Shaping a small helical binder for PyrR

A lone tryptophan sits on a loop of the target, the bacterial bifunctional protein PyrR, in a site that mixes aromatic rings with positively charged arginines. Facing it is a 79-residue binder with three helices. All structures and binding outcomes here are computed, and none has been measured.

The target sequence: MKKNLLMNSDDINQAISKISENLLKSIKEFHNVCFVGIRTRGITVAKRILSELNKNEINNIPLGTLDITLYRDDFRSKDTWPVIEKTDIEFDVDNKDIIIVDDVIYTGRTARAAIEAIMDYGRPSSIKLITLIDRGNRELPIQPDFNGAKFDVAEGSRVNVFLEDIDGKEGVELTTD

The starting binder: LFEELSPEQQAQVLAMRQFYDEQYEAFKAYIREVTGAMFIDEEEEDMFYDRMTDAAHQQFADDPEARQAFLQWLHEQRQ

Each trial changes the working design, meaning the best binder so far, and is compared with it. Replaced residues always belong to the binder, and the partners they touch belong to the target.

Does arginine in place of Glu45, with tryptophan in place of Leu71, make a poorer binder? Glu45 forms a salt bridge with the target's Arg158, and Leu71 rests against Asp167. Yes, a far poorer one is predicted, with no reliable bound structure. Facing Arg158 with another positive charge is a likely cause, though the bulky tryptophan may contribute.

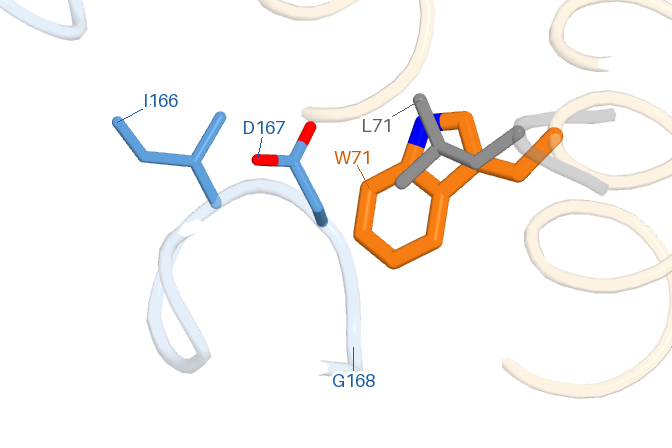
Tryptophan (orange) in place of Leu71 (gray), with the target's Ile166, Asp167 and Gly168 (blue). Dashes in these pictures mark polar contacts in a single prediction; a bond that most other predictions lack is treated as absent in the text.

Does binding drop with leucine in place of Arg51, asparagine in place of His57 and glutamate in place of Gln72? Arg51 hydrogen-bonds to Thr69 and His57 to the backbone of Ile166, while Gln72 has no regular partner. Yes, predicted binding drops. The binder's placement becomes uncertain, perhaps partly because leucine cannot supply arginine's hydrogen bond.

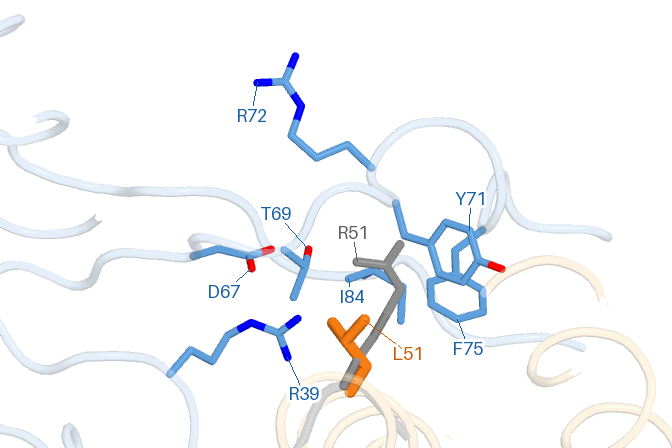
Leucine in place of Arg51, near the target's Thr69, Tyr71 and Ile84.

Would binding be weaker or stronger with methionine in place of Phe19, aspartate in place of Glu45, glutamine in place of Asp46 and glutamate in place of Tyr49? Phe19 touches Phe75 and Trp81, both original acids pair with Arg158, and Tyr49 makes no lasting contact. Weaker, the prediction says. No clear complex emerges, but losing an aromatic contact or a salt bridge could be responsible.

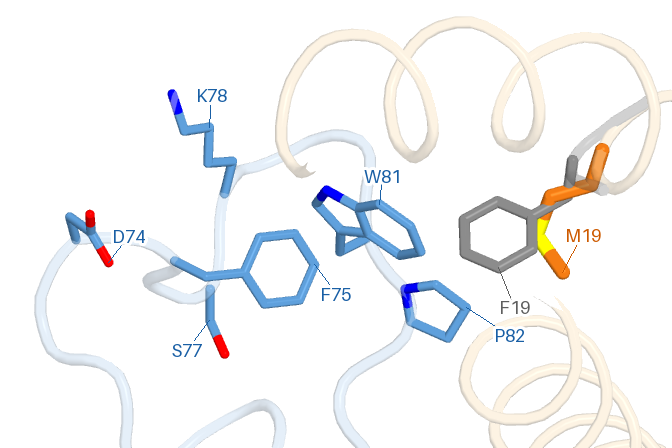
Methionine in place of Phe19, near the target's Phe75 and Trp81.

Is it harmful to put leucine in place of Met16, histidine in place of Glu22, alanine in place of Asp46 and lysine in place of Arg51? Met16 touches Trp81, Glu22 grazes Lys78, Asp46 pairs with Arg158, and Arg51 bonds to Thr69. Yes, modelled binding suffers, and the docking is unresolved. Alanine cannot form a salt bridge, and lysine lacks arginine's flat, branched tip, so either may matter.

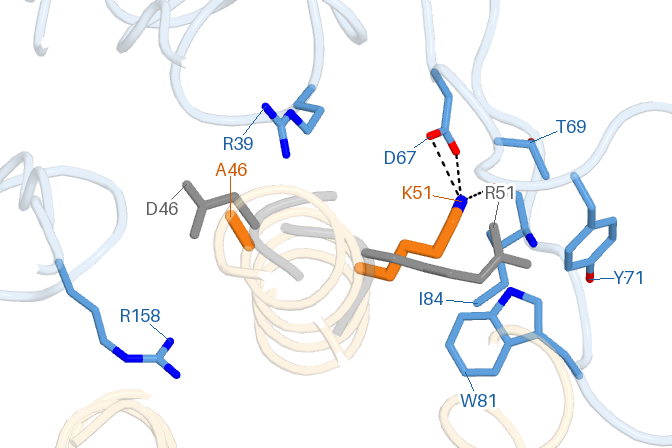
Lysine in place of Arg51 and alanine in place of Asp46, with the target's Thr69 and Arg158.

Is the binder better, worse or equivalent with histidine in place of Tyr30, arginine in place of Glu43, leucine in place of Gln59 and tyrosine in place of His75? Tyr30 meets Leu70 and Tyr71, Glu43 hydrogen-bonds to the backbone at Thr107 and Arg109, Gln59 touches Pro82, and His75 lies against Phe162. Far worse, as computed, with no dependable structure. Backbone NH groups welcome an acid, so reversing the charge of Glu43 is a plausible culprit.

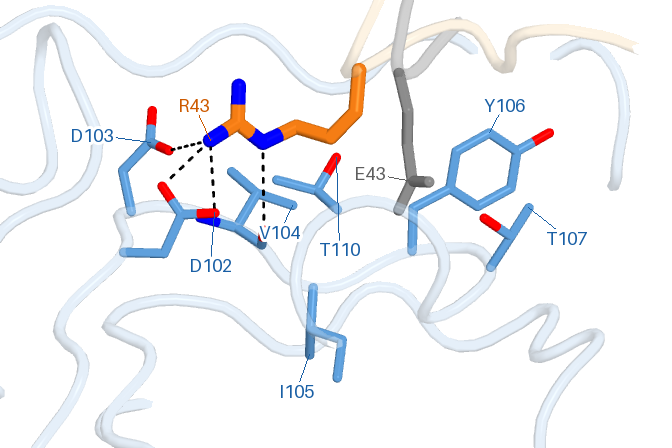
Arginine in place of Glu43, near the target's Tyr106, Thr107 and Thr110.

Should glutamate in place of Asp54, leucine in place of Gln59 and asparagine in place of Gln68 count as a downgrade? Asp54 pairs with Arg39, Gln59 touches Pro82, and Gln68 skims Asp167 and Gly168. Yes, a predicted downgrade. A longer acid may fit poorly beside Arg39, but the modelled complex is too uncertain to tell.

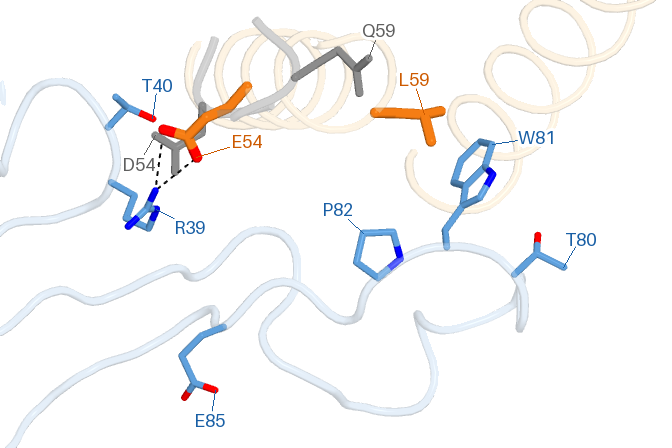
Glutamate in place of Asp54 and leucine in place of Gln59, with the target's Arg39, Thr40 and Pro82.

Do glutamate in place of Met38, leucine in place of Met47 and phenylalanine in place of Tyr49 make a poorer binder? Of the three, only Met47 consistently touches the target, at Ile68 and Thr69. No, a better binder is predicted, and all three changes enter the working design. Leu47 settles against the target's Leu70, Phe49 grazes Arg158, and Glu38 has no fixed partner. The binder's Gln68 and Arg78 gain hydrogen bonds, while its Glu43 loses one. The greasy contact between leucines may help, though no change is tested alone.

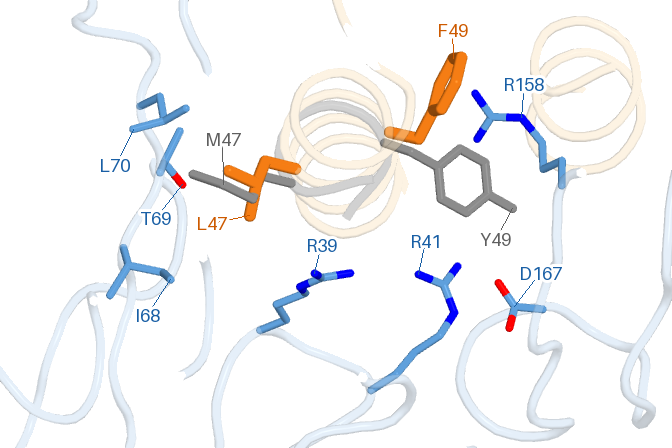
Leucine in place of Met47 and phenylalanine in place of Tyr49, with the target's Ile68, Leu70 and Arg158.

Does binding drop with valine in place of Ile40 and aspartate in place of Glu45? Ile40, in a loop, has no regular partner, and Glu45 pairs with Arg158. No, predicted binding climbs sharply, and both changes are kept. Val40 meets the target's Thr107, Asp45 preserves the salt bridge, and the binder's Glu38 engages Arg109 as its Asp41 lets go. Shorter side chains may let this stretch seat more closely. Asp45 also appeared in an earlier losing set, a reminder that a group's result says little about each member.

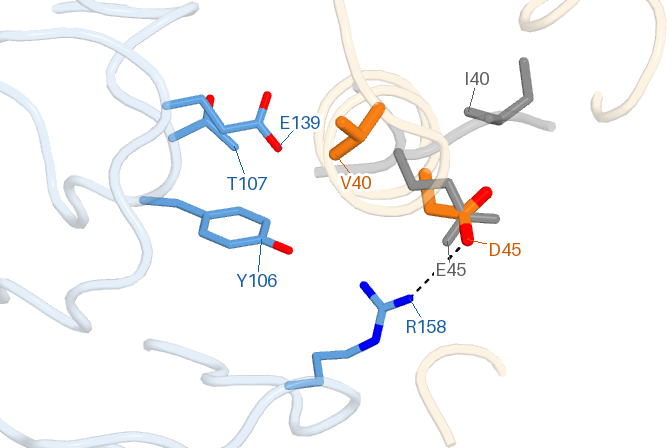
Valine in place of Ile40 and aspartate in place of Glu45, near the target's Thr107 and Arg158, with the old binder overlaid on the new pose.

Would threonine in place of Met16, methionine in place of Phe19 and alanine in place of Gln59 weaken binding or strengthen it? Met16 touches Trp81, Phe19 now rests on Pro82, and Gln59 brushes the same loop. They are expected to weaken it greatly. The binder finds no convincing position, possibly because smaller side chains cover the tryptophan loop poorly.

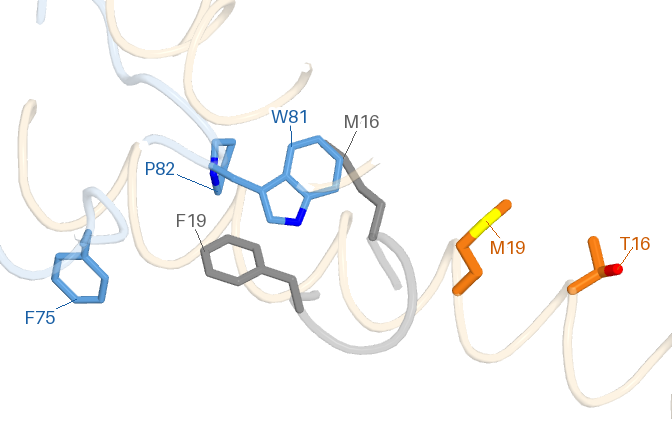
Methionine in place of Phe19 and threonine in place of Met16, overlaid on the earlier pose beside the target's Phe75, Trp81 and Pro82.

Is it damaging to put isoleucine in place of each of Met16, Tyr30 and Glu43, with glutamate in place of Asp54? Their partners include Trp81, Phe75, Thr107 and Arg39, respectively. Yes, severely so in the prediction, which yields no trustworthy complex. Isoleucine's side chain cannot hydrogen-bond to Thr107, one of several possible costs.

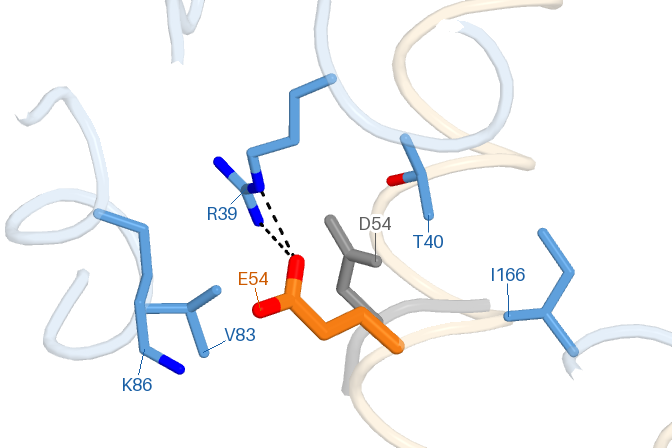
Glutamate in place of Asp54, near the target's Arg39 and Thr40.

Do tryptophan in place of Phe19 and isoleucine in place of both Glu38 and Leu47 leave the binder better, worse or equivalent? Phe19 touches Pro82, Glu38 contacts Arg109 and pairs with Arg112, and Leu47 now lies on Ile68 and Thr69. Far worse, by prediction. Ile47 reaches Ile68, Arg72 and Phe75, but Trp19 and Ile38 hold on to nothing consistently, and those losses probably dominate.

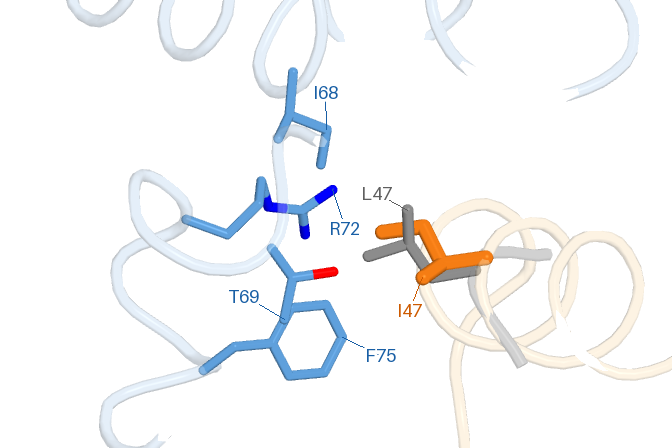
Isoleucine in place of Leu47, with the target's Ile68, Arg72 and Phe75.

Is it a downgrade to have lysine in place of Gln23, asparagine in place of Tyr30, alanine in place of Asp46 and aspartate in place of His57? Gln23 grazes Phe75, Tyr30 meets Leu70 and Phe75, Asp46 pairs with Arg158, and His57 bonds to Ile166. Yes, a large computed downgrade, with the binder's position left in doubt. Giving up two rings and a salt bridge could account for it.

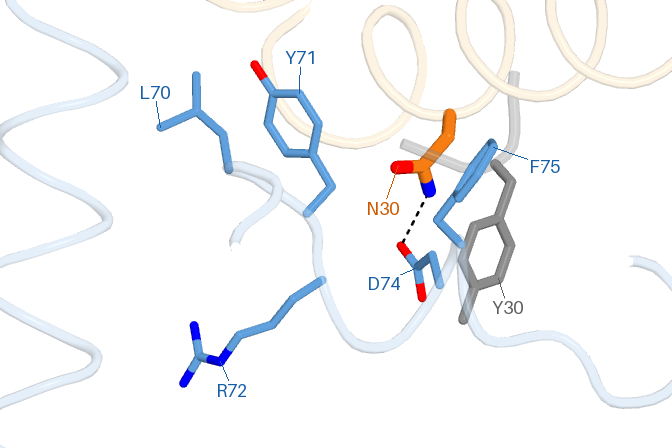
Asparagine in place of Tyr30, near the target's Leu70, Tyr71 and Phe75.

Is the binder poorer with glutamine in place of Phe39 and tyrosine in place of Gln59? Phe39 lies against Ile68 and Arg109, while Gln59 only brushes the Trp81 loop. Yes, far poorer as modelled. Neither new residue keeps a partner, and the binder's Glu38 loses hold of Arg109, although its Asp41 regains it. The phenylalanine ring may help brace the binder's loop against the target.

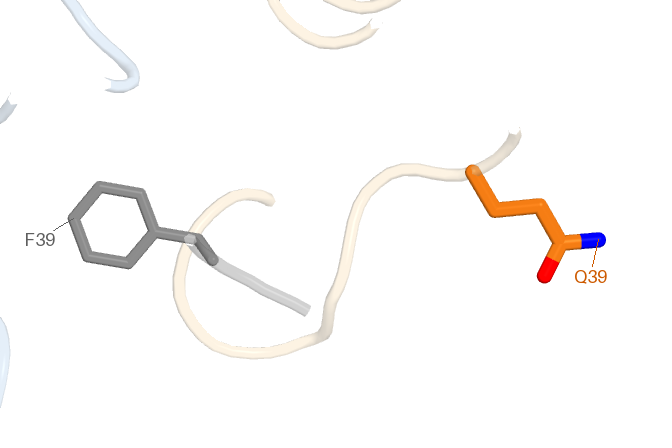
Glutamine in place of Phe39, with the old binder overlaid on the new pose and no target residue near enough to draw.

Does binding fall with tryptophan in place of both Glu38 and Thr53, isoleucine in place of Gln58 and threonine in place of Gln79? Glu38 pairs with Arg112, Thr53 hydrogen-bonds to Arg41, Gln58 bonds to the backbone of Val83, and Gln79 touches Met1 and Lys3. Yes, predicted binding falls steeply. All the new residues touch the target, but those polar links vanish, as do hydrogen bonds from the binder's Asp50 and Asp54 to Thr40. Bulk seems a poor substitute for them.

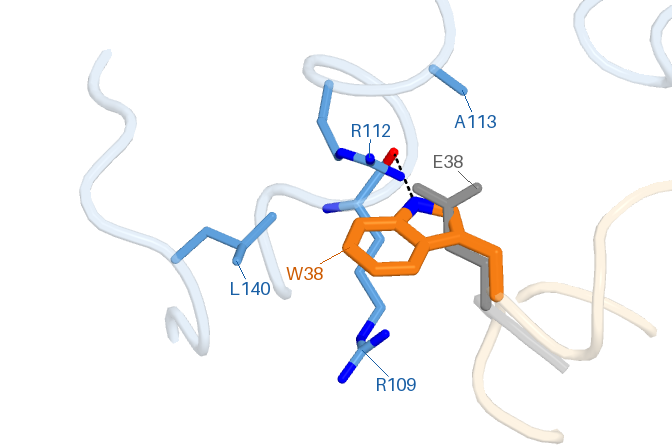
Tryptophan in place of Glu38, with the target's Arg109 and Arg112.

Would binding be weaker or stronger with glutamate in place of Ala26, glycine in place of Ala37, methionine in place of Gln58 and phenylalanine in place of Trp73? Ala26 skims Phe75, Gln58 bonds to the backbone of Val83, and the others lack regular partners. Stronger, the prediction says, and all four join the working design. Glu26 forms a salt bridge with Lys78, Met58 rests on Val83, and the binder's Gln23 gains a hydrogen bond to Trp81. A better fit around the tryptophan loop is a plausible reason.

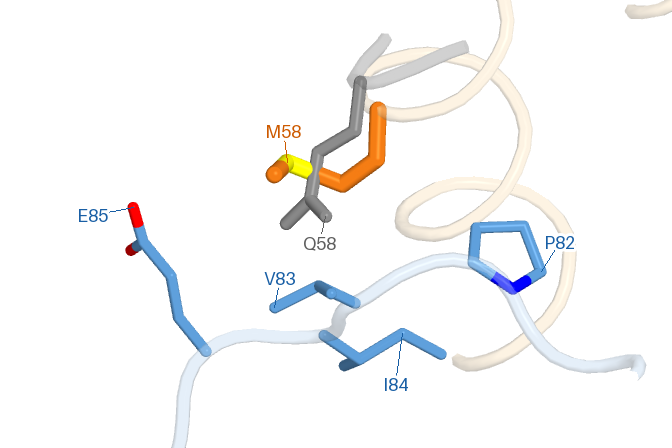
Methionine in place of Gln58, with the target's Pro82, Val83 and Ile84.

Is it harmful to put glutamine in place of Glu26, threonine in place of Glu43, tyrosine in place of Arg51 and tryptophan in place of Met58? Glu26 pairs with Lys78, Glu43 bonds to Thr107, Arg51 links Asp67 and Thr69, and Met58 touches Val83. Yes, the predicted harm is large. The binder shifts, and although Tyr51 and Trp58 find hydrophobic contacts, Thr43 merely grazes Arg158. The lost polar links probably helped hold it in register.

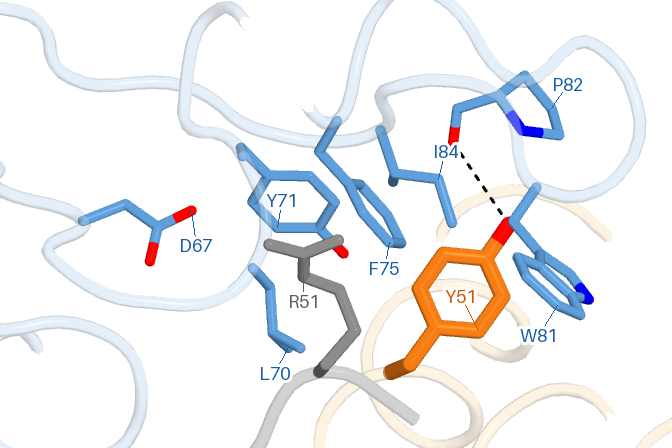
Tyrosine in place of Arg51, with the target's Asp67, Tyr71, Trp81 and Ile84.

Is the binder better, worse or equivalent with glutamine in place of both Glu33 and Glu42? Glu33 has no lasting contact, while Glu42 pairs with Arg135 and lies against Tyr106 and Arg158. About equivalent, as computed, so the working design stands. Gln42 keeps the packing and hydrogen-bonds to Arg135 and the backbone of Ser157. That may offset the loss of its salt bridge and of the one from the binder's Glu26 to Lys78.

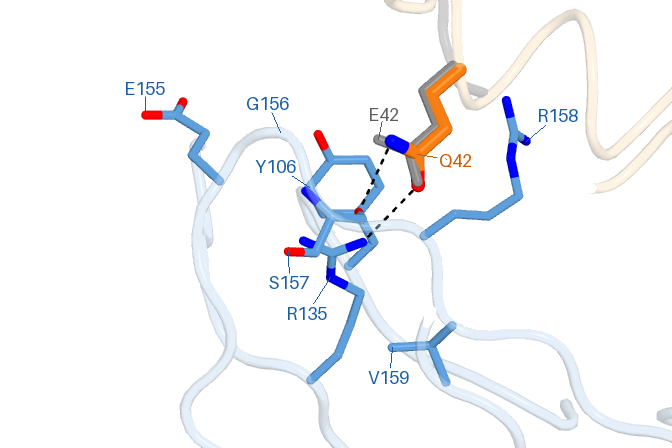
Glutamine in place of Glu42, with the target's Tyr106, Arg135 and Ser157.

Should methionine in place of both Gln23 and Gln79, with alanine in place of Thr53, be considered a downgrade? Gln23 hydrogen-bonds to Trp81 and Thr53 to Arg41, while Gln79 lightly touches Met1, Lys3 and Thr175. Yes, a major one is predicted. Met23 still lies on Trp81 and Met79 meets Met1 and Lys3, but both hydrogen bonds disappear, which likely costs more than the packing returns.

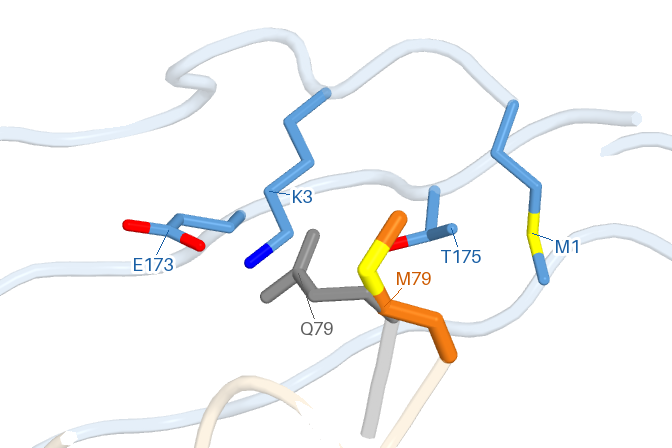
Methionine in place of Gln79, with the target's Met1, Lys3 and Thr175.

The best design overall carries Glu26, Gly37, Glu38, Val40, Asp45, Leu47, Phe49, Met58 and Phe73. It is predicted to bind far better than the start, with a confidently modelled interface.

Its sequence: LFEELSPEQQAQVLAMRQFYDEQYEEFKAYIREVTGGEFVDEEEDDLFFDRMTDAAHMQFADDPEARQAFLQFLHEQRQ

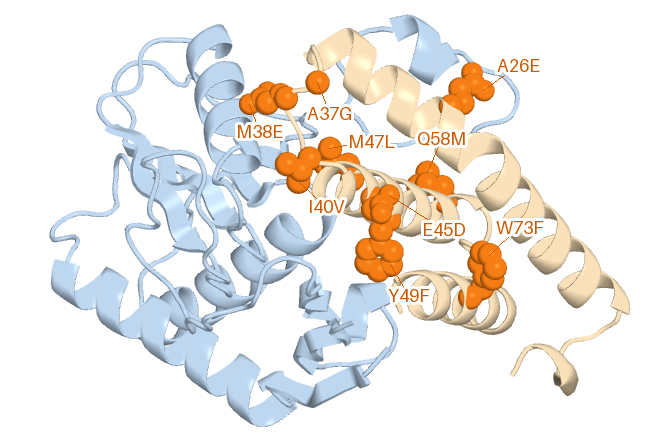
The final complex, with the target pale blue, the binder pale orange and side chains that differ from the start as orange spheres.

The predictions favor a binder that meets the target's arginines with acids: Glu38 for Arg112, Asp45 for Arg158, Asp50 for Arg41 and Asp54 for Arg39. Binder position 42 appears to accept a neutral amide as well. They also favor keeping the binder's directional polar links, from Glu43 to Thr107, Arg51 to Asp67 and Thr69, Thr53 to Arg41, His57 to Ile166 and Gln23 to Trp81.

Around these, the favored binder has aromatic rings at positions 19, 27 and 30 against the target's Phe75 and Trp81 loop, another at 39 against Arg109, and moderately sized hydrophobic side chains at 40, 47 and 58. Because every trial combines changes, each preference is an inference. With that caution, the predictions argue against reversing interface charges, lengthening the binder's Asp54, removing its contacting rings, or trading its central hydrogen bonds and salt bridges for greasy bulk.